# A helical minibinder at the tyrosine site of NusB

A tyrosine, flanked by nonpolar side chains and a rim of charged ones, marked the site addressed on the transcription antitermination protein NusB from Synergistaceae. Its partner was a helical minibinder of 66 residues. All structures and effects described here were predicted by computation, and none was checked by experiment.

Target sequence: MTRELPKKRRRARELALQLGYLMDMRQELGINEVLGSLPLDEEDPEVRDYAVALTSGLYRERQRLEGILRERLVGWRPERMVAVDRVAIRLAILEGYLERLVPFPVAISEAVELAKLFGTEDSGRFVNGVLGRIFKDLEDVNEESHPS

Starting binder: MKESYEELIEYLEQYLEIFKRAGNKDAVKAVKKMLKIAKKSGEKEADKIMLLFLRFMAEYQRKRRQ

The two are predicted to dock like this:
């Protein structure tokens, strides 16, 4: 039944956030080592499969995602983001923009929920503002259509 | 990098104060343990401690419904 899928996807995003944080801290790890750091096989299969898909996408696209953030956040310096906020933003760009798995408003809303769950009291507002800015810039400047 | 270790320490200290103000003794004990291990081990254990804390936080926030 599709009505349970949004809850399972939300849980999968939580796992992908944890694994995305590990990727940032341990850049030498390969994708299999990252995926093996949590007991994903103990999760519901639908949760596990989506978490693996998101984590693999974060890994595959990490340089492109970093480029988007660095280029679009001029003046916002990455040093002002805590690591979990950065991962939540990358998940939103991955899901909503690069992979087009959900509508972008959904991707933003889910990233804000991750930021509220794992970040500071201000993380939700910061993540929402950053993602809104990124999409507005994409509409205004039309600059990134052909990276690779 | 040192930034991820420093972020872990700041993150744990922030939530230690939140749990102290809430009077949640079990959460305070858990965060204090994680903080001591992180400070003693440095970057070597930081990723494991952050994953453990993130799981703890997700379960805690779900139980609170707030």
């Amino acid at each position: 039944m599709t009505r349970e899928l949004p809850k399972k996807r939300r849980r999968a995003r939580e796992l992908a956030l944890q694994l995305g944080y590990l990727m940032d801290m341990r850049q030498e790890l390969g994708i299999n080592e990252v995926l093996g750091s949590l007991p994903l096989d103990e999760e519901d299969p639908e949760v596990r499969d989506y978490a693996v898909a998101l984590t693999s996408g974060l890994y595959r696209e990490r340089q492109r995602l970093e480029g988007i953030l660095r280029e679009r956040l001029v003046g916002w310096r990455p040093e002002r983001m805590v690591a979990v906020d950065r991962v939540a933003i990358r998940l939103a760009i991955l899901e909503g923009y690069l992979e087009r798995l959900v509508p972008f408003p959904v991707a933003i809303s889910e990233a804000v929920e991750l930021a509220k769950l794992f970040g500071t009291e201000d993380s939700g507002r910061f993540v929402n503002g950053v993602l809104g800015r990124i999409f507005k810039d994409l509409e205004d400047v039309n600059e990134e259509s052909h990276p690779s | 990098m040192k930034e991820s270790y420093e972020e872990l320490i700041e993150y744990l200290e922030q939530y230690l104060e939140i749990f102290k103000r809430a009077g949640n003794k079990d959460a305070v004990k858990a965060v204090k343990k994680m903080l001591k291990i992180a400070k003693k081990s440095g970057e070597k254990e930081a990723d494991k401690i952050m994953l453990l804390f993130l799981r703890f936080m997700a379960e805690y926030q779900r139980k609170r419904r707030q």

Initially the binder engaged NusB through helix 3. Its M50 and L54 lay against that tyrosine, target Y21, while its L51 met target Q18. Binder A58 rested on target L117 and F118, and binder Q61 also touched L117. Salt bridges bracketed this stretch, joining binder D47 to target R26 and binder R62 to target E14. Each step altered the best design so far, termed the parent sequence, and was judged against it.

## The helix 3 face and neighbouring helix 1

The first swap, A58Y, was predicted to impair binding. Alanine had fitted against target L117 and F118, whereas the tyrosine variant could not be placed reliably. There was probably too little room for an aromatic ring.

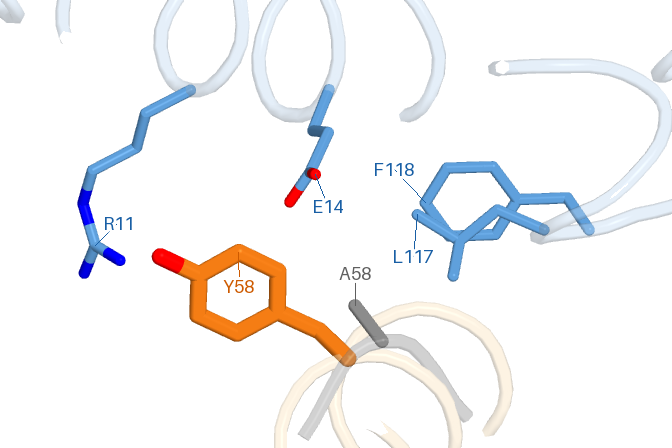
A58Y laid onto the parent's pose, with the old side chain gray, the new one orange, and target R11, E14, L117 and F118 blue. In every panel, a dashed line is a polar contact in that particular model; the text counts only contacts that most of the models share.

With L51M, the expected affinity was essentially unchanged. Methionine kept leucine's contact with target Q18 and also reached Y21 and L22, but binder D47 lost its salt bridge to target R26. Gains and losses may have cancelled, and the parent sequence kept leucine.

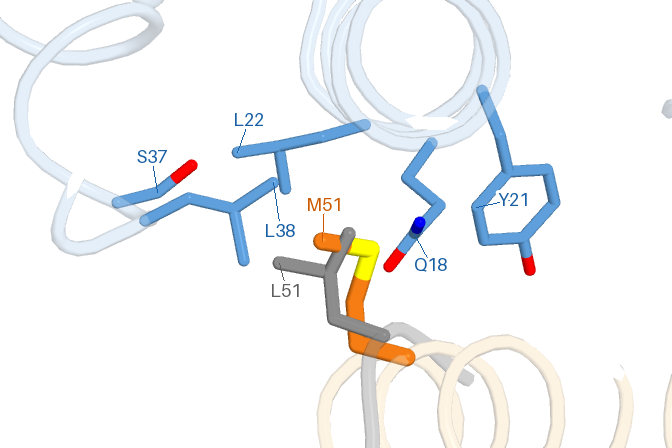
L51M beside target Q18, Y21, L22, S37 and L38.

The double swap L8F+A58G was predicted to improve binding and became the parent sequence. On helix 1, L8 had made no lasting contact, whereas phenylalanine reached target Y21. Glycine at 58 only grazed target L117 and F118. Elsewhere, binder E7 gained a salt bridge to target R86, and binder Y11 and E43 settled against target V84 and R26, respectively. Closer engagement of helix 1 was a plausible explanation, but neither swap was tried alone, so neither could be credited.

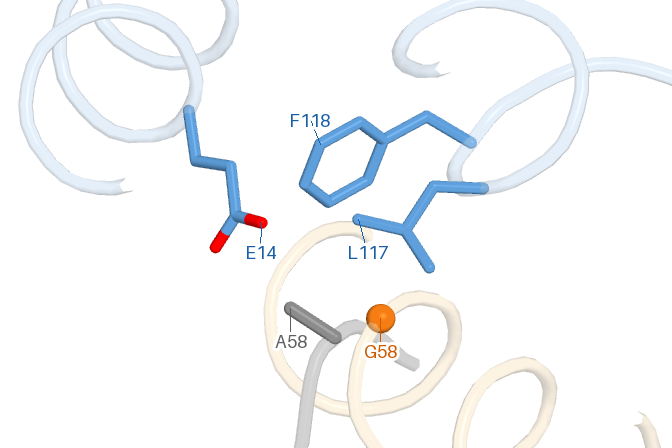
A58G with target E14, L117 and F118.

I18Q, farther along helix 1, was expected to reduce affinity sharply and was discarded. Isoleucine had no persistent partner, and glutamine merely brushed target E121. Binder Q14 lost contact with target T120, and binder E43 lost its packing and salt bridge with target R26. The contacts at position 18 itself did not explain so large an effect.

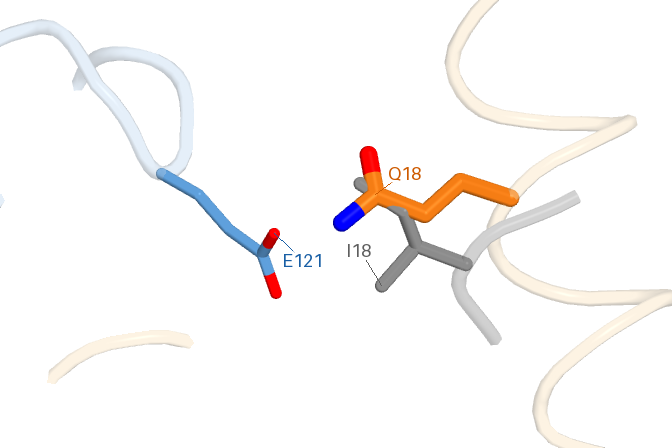
I18Q and target E121.

Shortening an amide side chain on helix 3, Q61N, made little difference to predicted binding. Asparagine still lay against target L117 and added a hydrogen bond to its backbone, while binder Y11 and Q14 lost contact with target Y21 and T120, respectively. Glutamine was retained.

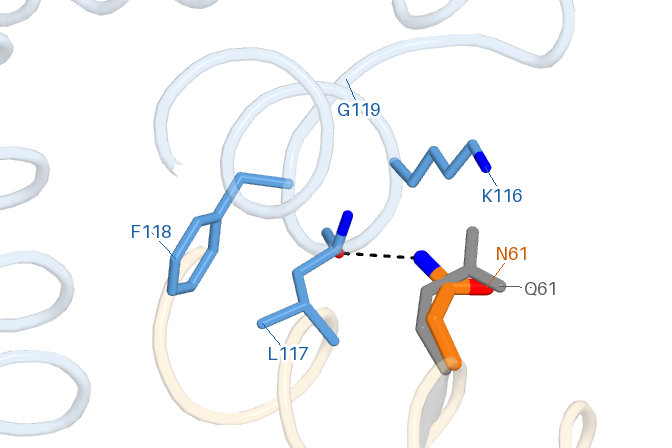
Q61N alongside target K116, L117, F118 and G119.

## Around target Y21, M25 and R86

The L54V swap was predicted to impair binding severely. Leucine had spanned target Q18, Y21 and F118 at the centre of the site, and with valine no dependable arrangement emerged. Valine is also nonpolar, but its shorter, β-branched side chain probably could not fill the same space, and it is less suited to a helix.

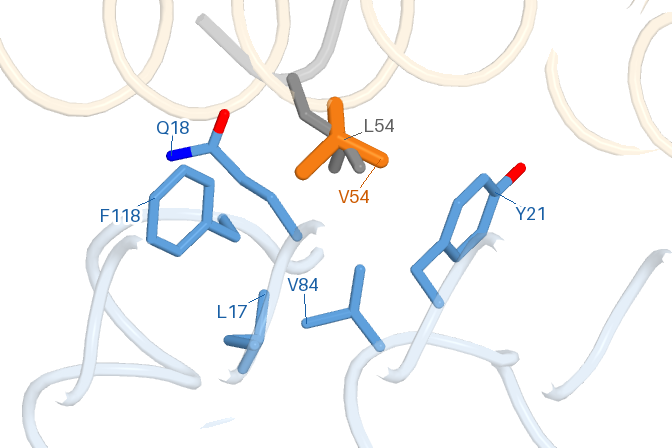
L54V among target L17, Q18, Y21, V84 and F118.

A large drop in affinity was expected from E7R, a charge reversal on helix 1. Glutamate had touched target M25 and A83, hydrogen-bonded to the A83 backbone and paired with target R86. Arginine kept only the M25 contact. The binder shifted, and its Y11 and Y15 lost hydrogen bonds to the backbone of target F118 and G119. Repulsion from R86 may have compounded the loss of the salt bridge.

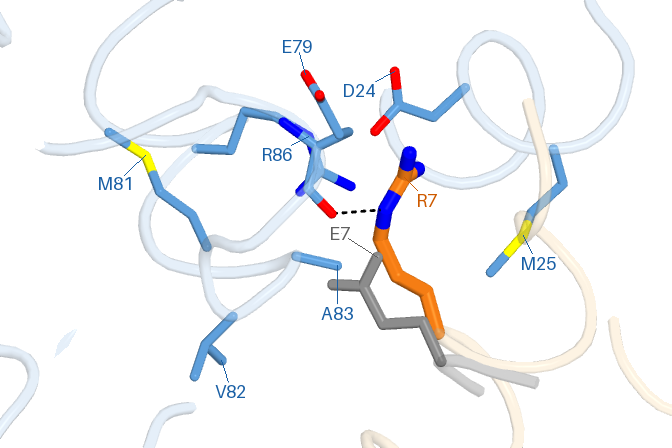
E7R with target residues including M25, A83 and R86.

At the same position, E7W was also predicted to impair binding greatly. The model could not settle on a placement for this variant. Tryptophan is bulky and uncharged, so the two results together suggested a need for the carboxylate, which can both accept a backbone hydrogen bond and pair with target R86.

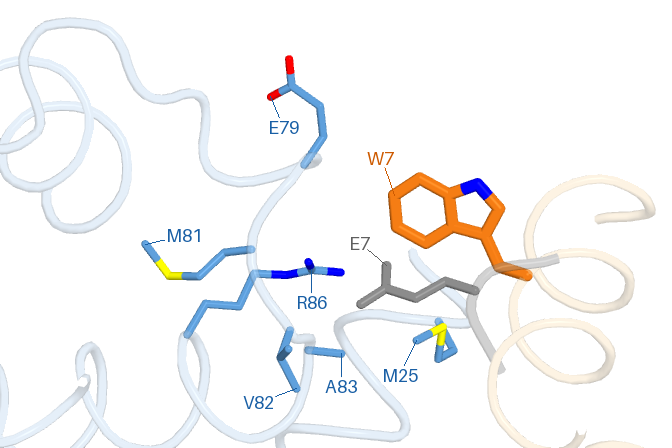
E7W near target M25, E79, M81, V82, A83 and R86.

M50E was expected to reduce affinity substantially. Methionine had covered target Y21 and M25 from helix 3, and the glutamate variant had no well-defined bound position. Pressing a charge against these largely nonpolar side chains would probably strip it of water without supplying a partner.

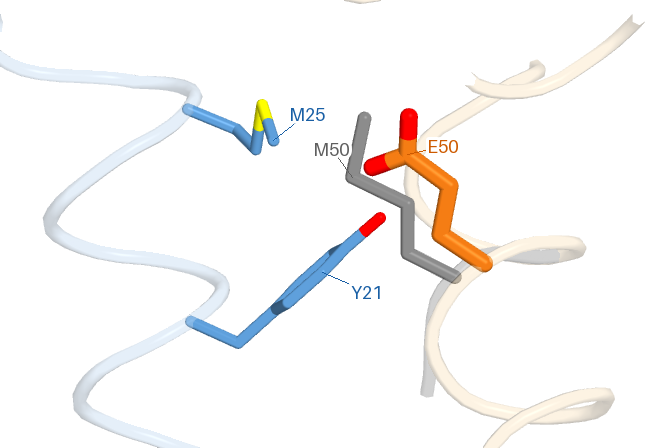
M50E facing target Y21 and M25.

The next step, L54Q, brought a steep fall in predicted affinity. Leucine's fit against target Q18, Y21 and F118 gave way to an uncertain complex. Glutamine has ample reach, which implied that the position needed nonpolar character as well as length. The parent sequence still carried only L8F+A58G.

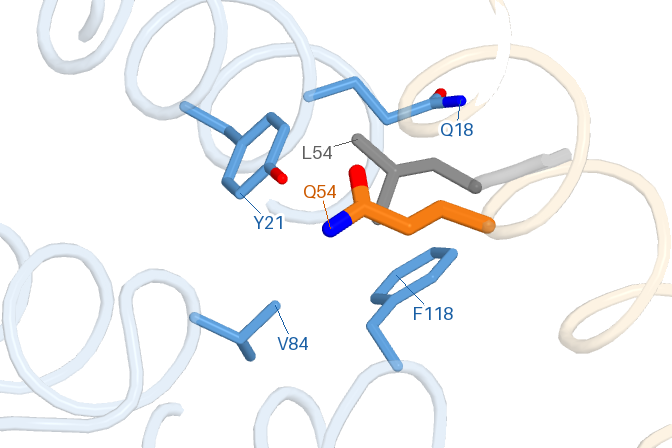
L54Q with target Q18, Y21, V84 and F118.

## The surface around target L117 and F118

Y11F was predicted to improve binding and was carried forward. On helix 1, the tyrosine had contacted target Y21 and V84 and donated a hydrogen bond to the backbone of target F118. Phenylalanine kept only the V84 contact, and binder Q14 parted from target T120. These losses did not account for the gain, although the hydroxyl may have cost more to bury than its hydrogen bond repaid.

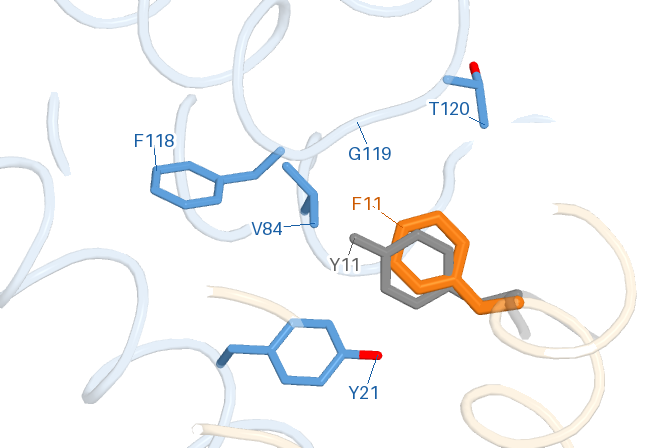
Y11F amid target Y21, V84, F118, G119 and T120.

The conservative swap R62K, on helix 3, was expected to enhance affinity and entered the parent sequence. Lysine preserved arginine's salt bridge to target E14 and added packing against target L117, despite lying near the like charge of target R11. Binder F11 also gained contact with target G119. The slimmer lysine may have fitted more easily along L117 while still delivering its charge.

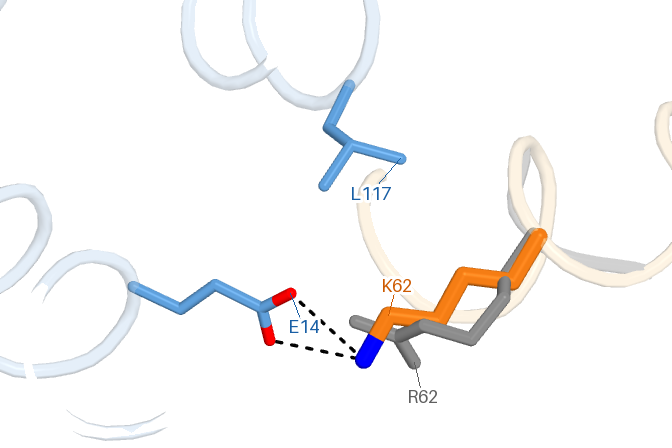
R62K with target E14 and L117.

Replacing that lysine, K62W, was predicted to impair binding markedly, so lysine stayed. No trustworthy placement was found for the variant. Tryptophan could not form the salt bridge to target E14, and its rigid rings may have crowded target L117.

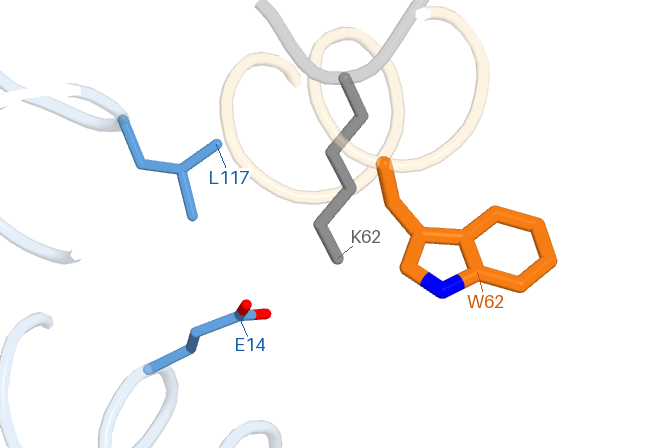
K62W beside target E14 and L117.

Affinity was expected to rise with M57L, which was adopted. Methionine had only skimmed target L117, whereas leucine nestled against target F118. A branched, less flexible side chain plausibly offered the aromatic ring a firmer surface, one helical turn from binder L54.

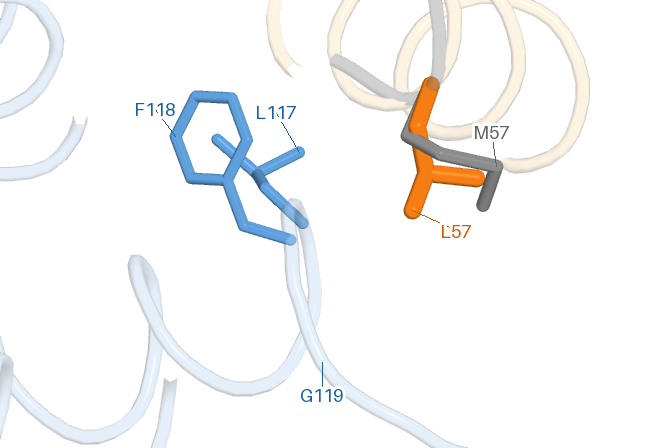
M57L next to target L117, F118 and G119.

L54N was predicted to impair binding heavily and was not kept. Where leucine had bridged target Q18, Y21 and F118, asparagine left the binder's position unresolved. Being both compact and polar, it probably combined the drawbacks of valine and glutamine.

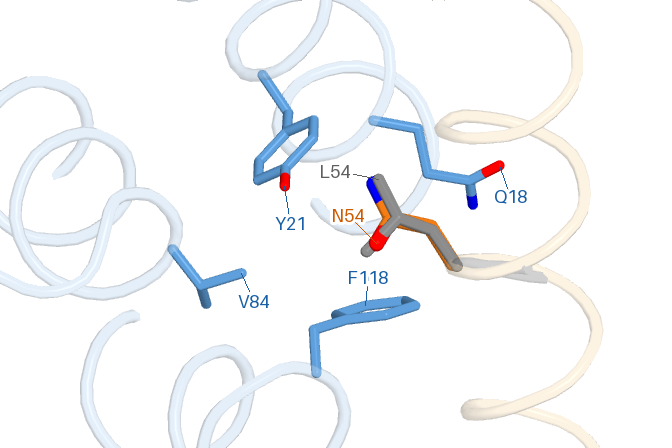
L54N laid onto the parent's pose, with target Q18, Y21, V84 and F118.

When I18Q was repeated on the current parent sequence, predicted binding stayed about the same, and isoleucine was retained. As before, isoleucine had no stable target contact and glutamine scarcely reached target E121. The parent had since acquired Y11F+M57L+R62K, so the earlier penalty may have depended on the surrounding sequence, though the contacts did not show how.

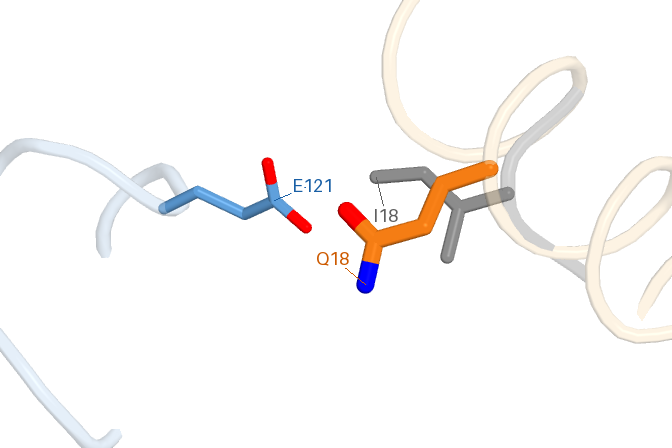
I18Q shown with target E121.

## The interface as a whole

The best design carried L8F+Y11F+M57L+A58G+R62K. It was predicted to bind far better than the starting binder, and its interface was modelled with confidence.

Final binder: MKESYEEFIEFLEQYLEIFKRAGNKDAVKAVKKMLKIAKKSGEKEADKIMLLFLRFLGEYQKKRRQ

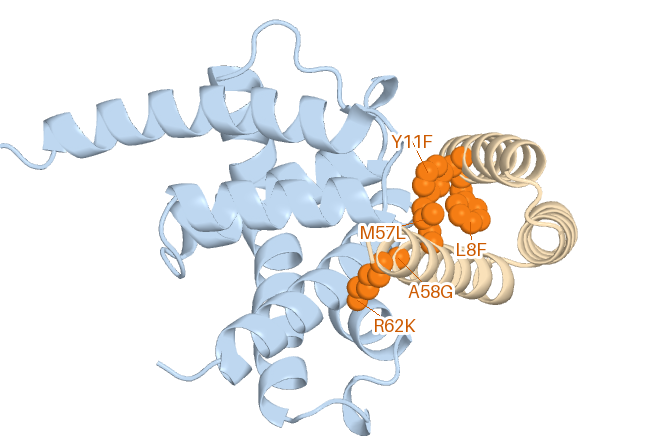
The whole final complex, with the target pale blue, the binder pale orange and the side chains that differ from the start as orange spheres.

Above all, the predictions favored a nonpolar strip on binder helix 3: methionine at 50 over target Y21 and M25, leucine at 54 against target Q18, Y21 and F118, and leucine at 57 on F118. Binder position 58 was best kept small, whereas 51 accepted leucine or methionine and 61 accepted either amide. On helix 1, phenylalanine was preferred to tyrosine at 11, where it lay against target T120 in the final model. Phenylalanine at 8 met target Y21, although its benefit was seen only together with glycine at 58.

Around this core, the favored designs placed complementary charges: glutamate at binder position 7 for target R86 and the A83 backbone, and lysine at 62 for target E14. Binder E43 and D47 paired with target R26 but were never varied. The predictions argued against shorter or polar side chains at 54, an acid at 50, reversal of the charge at 7, and bulky aromatic rings at 7, 58 or 62.